Designing a helical minibinder against UPF0234 protein IMW88_02080

This site on the bacterial UPF0234 protein IMW88_02080 mixes exposed hydrophobic side chains with charged ones. A binder has to cover methionine, leucine and valine without stranding the nearby aspartates and lysines away from water or a polar partner.

Target sequence: MPSFDIVSRADLQLIDNAVNITRKEIANRFDFKDVPVELDLRKKEHLLVITTESEMKLNQIIDVLLSRTMRQGVDVKMYDLSKPVEPTGKLIRKTIPIRNGLSQEEAKKLVKYIKELGLKVQASVMDDMVRVSGKKIDDLQTVIQHCKKAPFDFALQFVNMKS

Starting 93-residue minibinder: QSRIRALRYELASVAERLQKAAEYSKSEDPPERYYAYVLARRARGQFESLQRAAEREARESRGDARERALARILFKMLKKLEKDIEKLEREIQ

Predicted complex (target, then binder):
């Protein structure tokens, strides 16, 4: 039976690519000469930690990161930018969690939304993801298109398409 | 002094962020519209920090006429930028 999975988990290789490009772009800027900059992508912990000298420099680094992440095809909703900046010696640090799965509430919102489309599909919560199945691949594609346009406050990726 | 020049540079950075946000806010691609929202929120936060810094500079400066004139120019820039931010926030929401 045709199916696919809806997850909220970016390919960390694409995020790693964006982080590496960000490091290179920042290193080539004259206004970052002699400015300490560290971007530490902790893949196992799903964290990105940025250390630099000031909030101004931090904000410039984040701007580049967000732009480069978009260019990798990764929705910037994958980053949690809400954590406050912390001092660390003479430097400052920003910890950016990267989304790793749907919450129970997010998954339930997604299932409800899909049911309200009125298509002949089944949607069920499976741990930190949602599985959608149905007889017609066209119905599954319609679900995907509606979910892409829906105003969720969490990012979605559509994976494991089976026919 | 140099503090006022630093504030002016940061205001220009906010304006650039807003221009980019306005461009992406018109996109048909939902992730790009969300990116515009993020840029707008970040511009708002930076603006509020700069506004507080400018107000502190004005309170501490009872300096000569040149410093007061520069401060007035700075506050005019802040007022215009706030208006631009509010306009963009309405368009995104």
């Amino acid at each position: 039976m045709p199916s696919f999975d809806i997850v909220s988990r970016a390919d960390l290789q694409l995020i790693d690519n964006a982080v590496n490009i960000t490091r290179k772009e920042i290193a080539n800027r004259f206004d970052f000469k002699d400015v300490p900059v560290e971007l530490d992508l902790r893949k196992k912990e799903h964290l990105l930690v940025i250390t630099t000298e000031s909030e101004m420099k931090l904000n410039q680094i984040i701007d580049v990161l967000l732009s480069r992440t978009m260019r990798q095809g990764v929705d910037v909703k994958m980053y949690d930018l809400s954590k406050p900046v912390e001092p660390t010696g003479k430097l400052i640090r920003k910890t950016i969690p990267i989304r790793n799965g749907l919450s129970q509430e997010e998954a339930k919102k997604l299932v409800k939304y899909i049911k309200e489309l009125g298509l002949k599909v089944q949607a069920s919560v499976m741990d930190d993801m949602v599985r959608v199945s149905g007889k017609k691949i066209d119905d599954l594609q319609t679900v995907i298109q509606h979910c892409k346009k829906a105003p969720f406050d969490f990012a979605l990726q559509f994976v494991n398409m089976k026919s | 002094q140099s503090r006022i020049r630093a504030l002016r540079y940061e205001l220009a950075s906010v304006a650039e962020r807003l221009q980019k946000a306005a461009e992406y806010s018109k996109s048909e691609d939902p992730p790009e519209r969300y990116y515009a929202y993020v840029l707008a929120r970040r511009a708002r936060g930076q603006f509020e920090s700069l506004q507080r810094a400018a107000e502190r500079e004005a309170r501490e400066s009872r300096g000569d006429a040149r410093e007061r004139a520069l401060a007035r120019i700075l506050f005019k820039m802040l007022k215009k930028l706030e208006k631009d931010i509010e306009k963009l926030e309405r368009e995104i929401q």

All structures and outcomes here were computed, and none was measured. Initially, the binder's first helix set E10 against target M56 and paired R17 with target D63. Its second helix placed P31, Y34, Y35 and R42 along the target's surface from N59 to K77. Each trial edited the current lead and was compared with it.

Trial 1, Y34→N, gave a large predicted gain. The tyrosine had rested on target V76 and K77, whereas the asparagine lay against D75 and K77 and hydrogen-bonded to D75. The binder also shifted: its P31 drew back from target D75, its Y24 reached target M70, and its Y37 met target K77 and D153. The benefit may have come from this reseating as well as the new bond. The variant became the current lead.

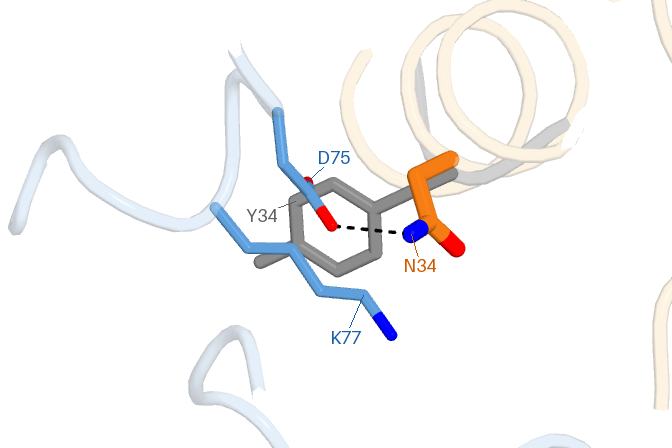
Y34→N beside target D75 and K77, with the old binder laid onto the new pose, the old side chain gray, the new one orange and target residues blue. The close-ups each come from a single predicted structure, whose polar contacts are dashed; some don't hold up in repeat predictions, and the text doesn't count them.

Trial 2 combined E32→F, Y35→F and R42→E, and predicted affinity fell sharply. In the lead, binder E32 touched target M70, Y35 covered target L66, S67, M70 and V76, and R42 bonded to target N59 and D63. The variant could not be placed reliably, so its contacts are unknown. A glutamate facing D63 was plausibly repulsive, but no edit was isolated.

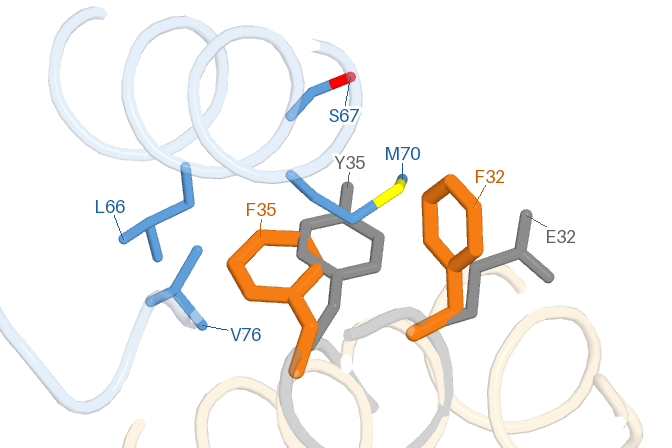
Y35→F and E32→F, laid onto the earlier pose, with target L66, S67, M70 and V76.

In trial 3, R17→D, Y24→F and E32→D were strongly disfavored by the calculation. Binder R17 had formed a salt bridge with target D63, while Y24 and E32 both touched target M70. Again no dependable binding geometry emerged. Placing an acid near D63 is one possible cause, though the other edits may have contributed.

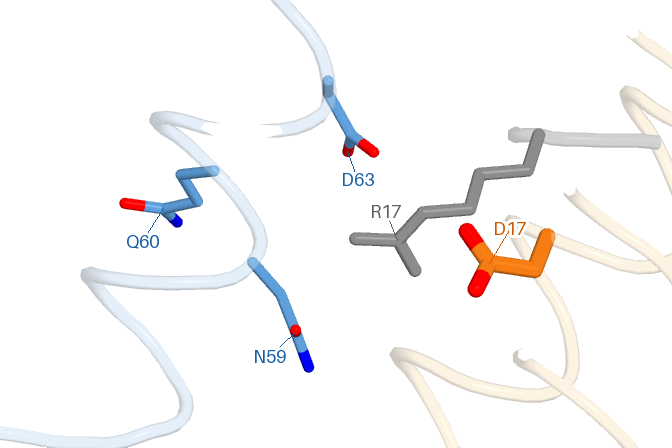
R17→D near target N59, Q60 and D63.

Y24→W, in trial 4, left predicted affinity about the same. Either ring on the first helix lay against target M70, so the larger indole apparently found nothing more to use. The lead kept its tyrosine.

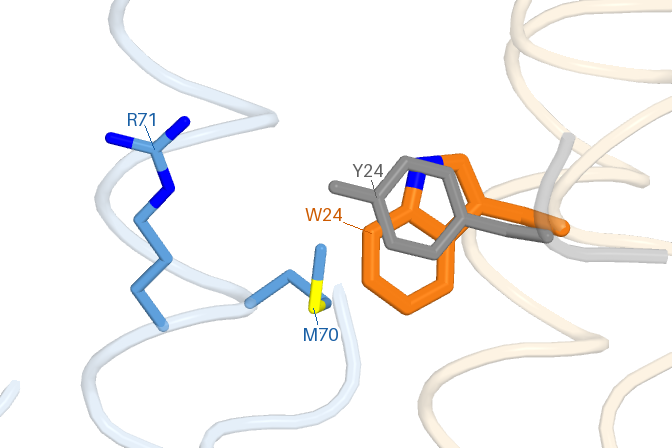
Y24→W with target M70 and R71.

Trial 5 made Y37→F, with no clear predicted gain or loss. The ring on the second helix still leaned on target K77, but its hydrogen bond to target D153 went with the hydroxyl, and binder R42 lost one to target N59. Such bonds may be worth little where water can replace them. The edit was not kept.

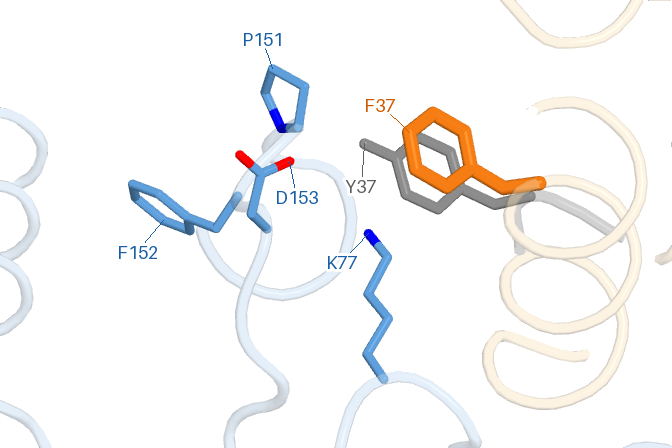
Y37→F among target K77, P151, F152 and D153.

With Y35→T, trial 6 was expected to be a much weaker binder. Tyrosine had spanned target L66, S67, M70 and V76, and threonine reached only M70. Binder R41 also lost its salt bridge to target D153, and R42 its contact with target L66. The short, branched side chain probably left the hydrophobic patch poorly covered.

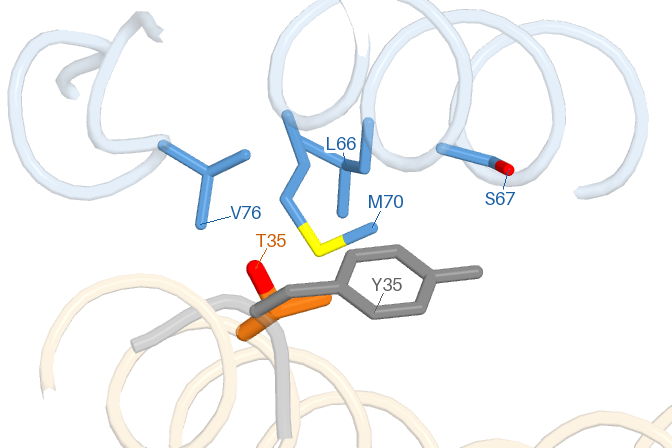
Y35→T facing target L66, S67, M70 and V76.

Trial 7 brought R17→V, R42→Q and A54→V, and predicted affinity held roughly steady. Both salt bridges to target D63 disappeared: binder V17 only grazed it, and Q42 retained just target L81. Position 54 stayed off the interface. New contacts from binder V38 to target L66 and binder Q46 to target N59 may have compensated. The lead stood, but its two arginines were evidently replaceable in this combination.

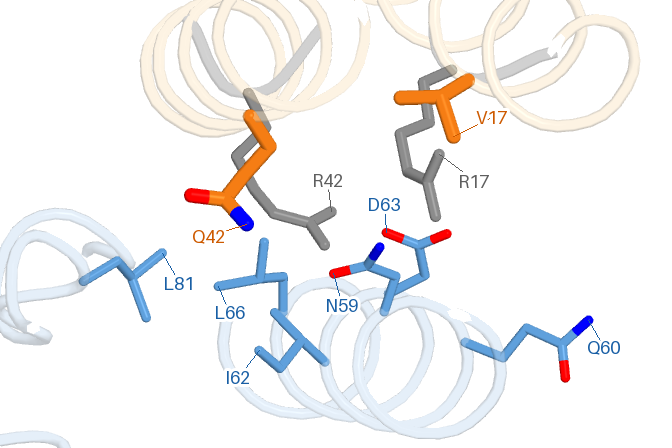
R42→Q and R17→V with target N59, Q60, I62, D63, L66 and L81.

Trial 8, N34→R, produced a predicted loss. Arginine replaced the hydrogen bond to target D75 with a salt bridge but gave up target K77. Binder Y37 and R41 lost their bonds to target D153, and R42 lost one to target N59. The long side chain seems to have disturbed more than its charge repaid.

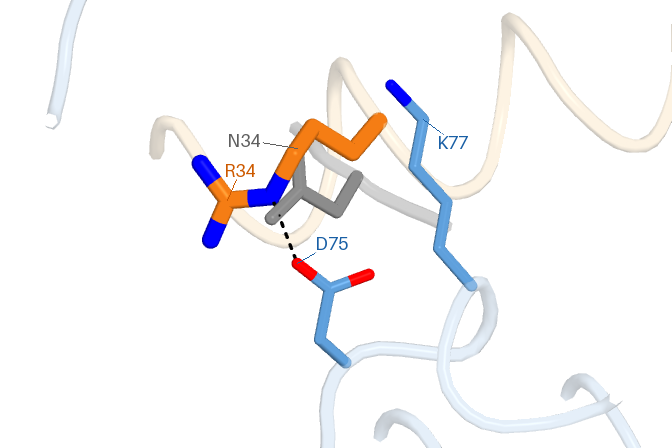
N34→R beside target D75 and K77.

The calculation was indifferent to R41→K in trial 9. The shorter lysine did not maintain arginine's salt bridge to target D153, and binder R42 slipped off target L66. That bridge therefore appeared to contribute little, and the lead was unchanged.

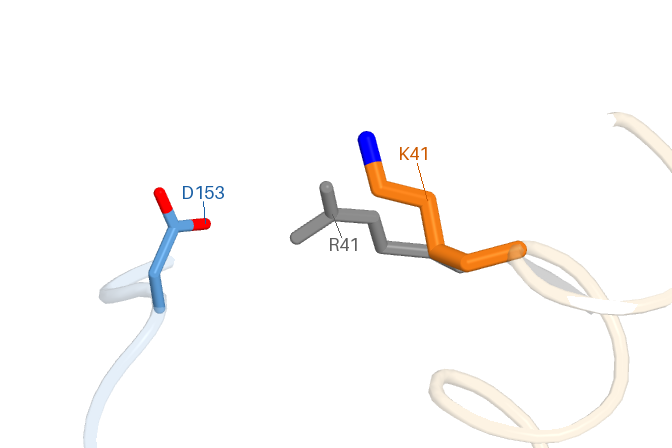
R41→K near target D153.

Trial 10 joined Y9→K, R41→K and R52→E, and predicted affinity hardly moved. The bridge to target D153 was lost again, binder K9 only brushed target M56, and position 52 had no lasting contact before or after. None of these edits was carried forward.

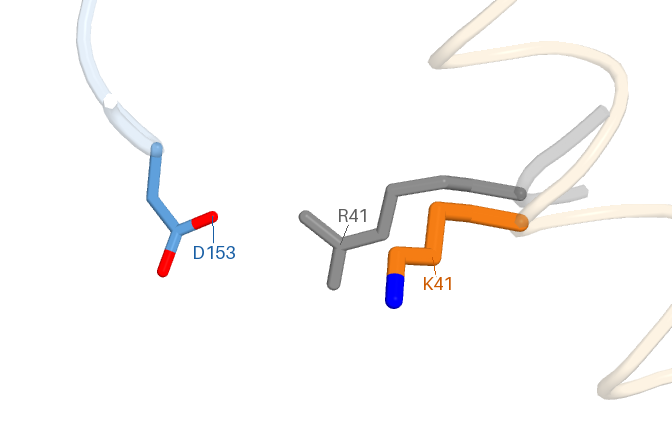
The R41→K edit of trial 10 with target D153.

Predicted affinity rose with S13→F in trial 11. The serine on the first helix had no steady partner, while phenylalanine settled against target Q60. The added buried surface probably outweighed two apparent costs: binder K20 approached the like-charged target R71, and R42 lost a hydrogen bond to target N59 and contact with L66. This became the current lead.

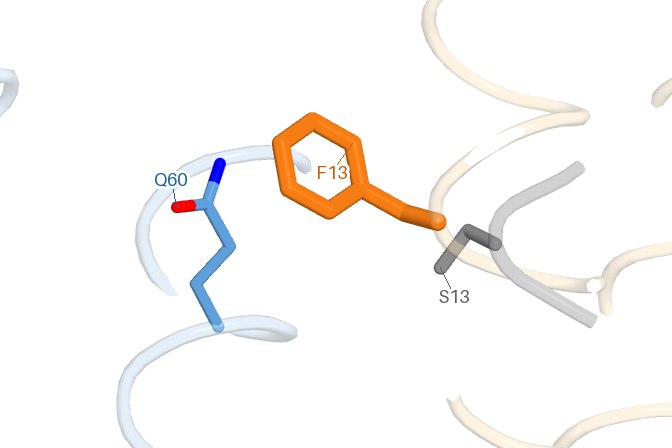
S13→F beside target Q60.

Trial 12, P30→D, was about neutral in the calculation. Proline near the start of the second helix had scarcely reached target K148, and aspartate lay against it in a salt bridge. Binder Q46 also gained a hydrogen bond to target N59, and K20 was no longer close to target R71. These contacts do not explain the lack of gain, and the lead stayed.

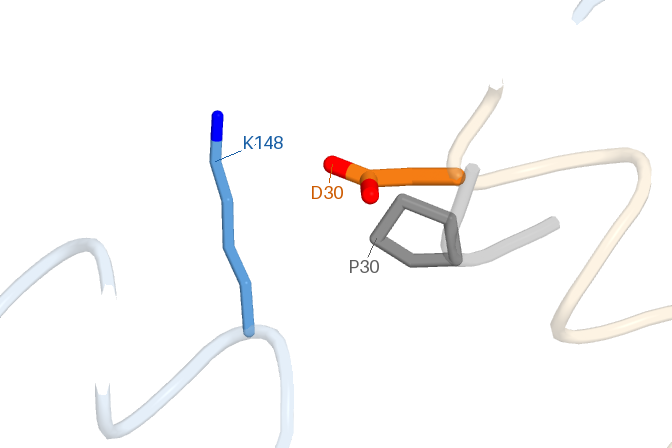
P30→D with target K148.

Trial 13 combined P30→D, P31→L and R33→Y, and predicted affinity increased. Binder D30 again paired with target K148. L31 rested on target G73 and D75, where proline had made only glancing contact, and Y33 skimmed target K149. Binder Y37 gained packing and a backbone hydrogen bond with target P151. Since P30→D alone was neutral, the gain probably needed one or both of the other edits. All three entered the current lead.

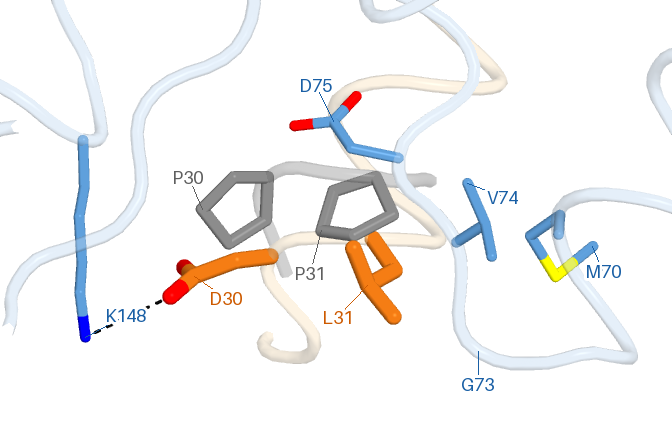
P31→L and P30→D with target M70, G73, V74, D75 and K148.

Y35→Q in trial 14 brought a large predicted loss. Glutamine still reached target L66, M70 and V76 but not S67, and binder Y37 lost its hold on target P151. Reaching the patch was apparently not enough, as a flexible polar amide is a poor substitute for a broad ring.

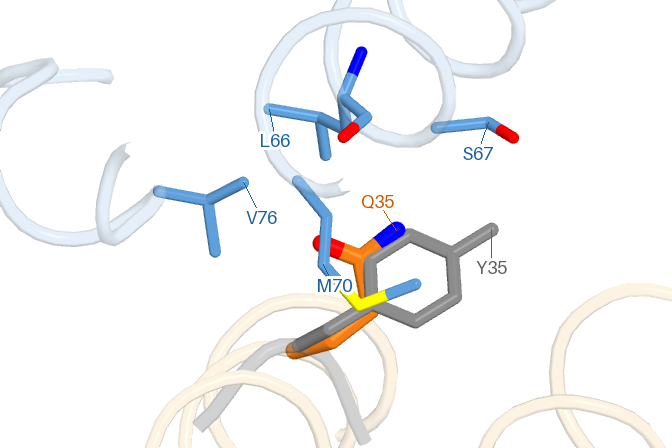
Y35→Q facing target L66, S67, M70 and V76.

Trial 15 made K20→R, R41→K and E86→S, leaving predicted affinity essentially level. Binder R20 gained a faint touch on target S67, K41 traded the salt bridge for a marginal contact with target D153, and position 86 on the third helix remained uninvolved. The edits were not retained.

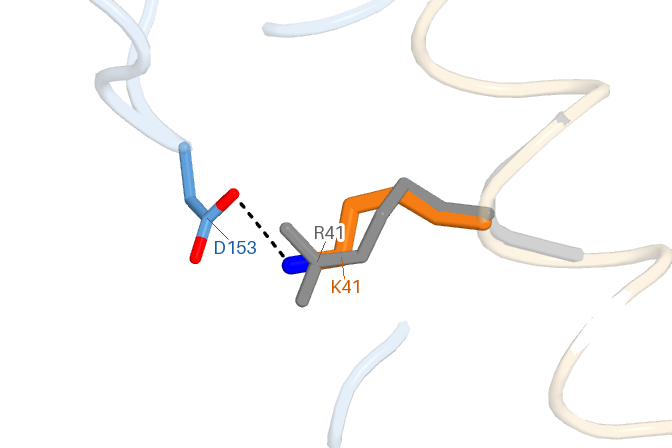
The R41→K edit of trial 15 with target D153.

The best design came from trial 13 and carried S13→F, P30→D, P31→L, R33→Y and Y34→N. Its interface was confidently modelled, and it was expected to be a much stronger binder than the start.

Final sequence: QSRIRALRYELAFVAERLQKAAEYSKSEDDLEYNYAYVLARRARGQFESLQRAAEREARESRGDARERALARILFKMLKKLEKDIEKLEREIQ

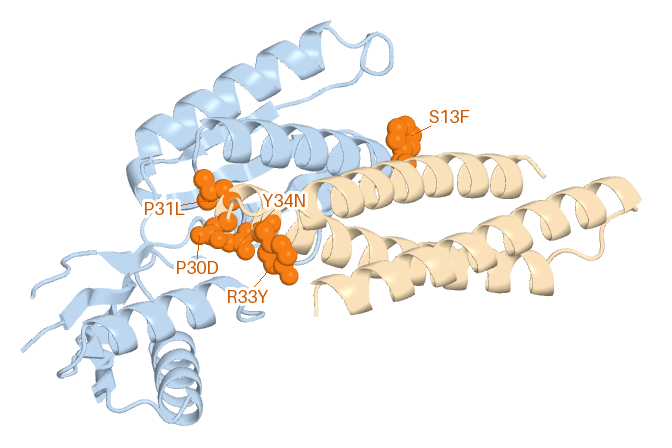
The final complex, with the target pale blue, the binder pale orange and side chains that differ from the start as orange spheres.

The predictions favor a binder with tyrosine at 35 over target L66, M70 and V76, a compact asparagine at 34 bonding to target D75, and phenylalanine at 13 against target Q60. They also favor binder D30, L31 and Y33 as a set. They tolerate another aromatic at 24 or 37 and lysine at 41, and individual salt bridges seem to matter less than fit. They disfavor threonine or glutamine at 35 and bulky tyrosine or arginine at 34. Acids at 17 or 42, facing target D63, also look worth avoiding, although they were only tried alongside other edits.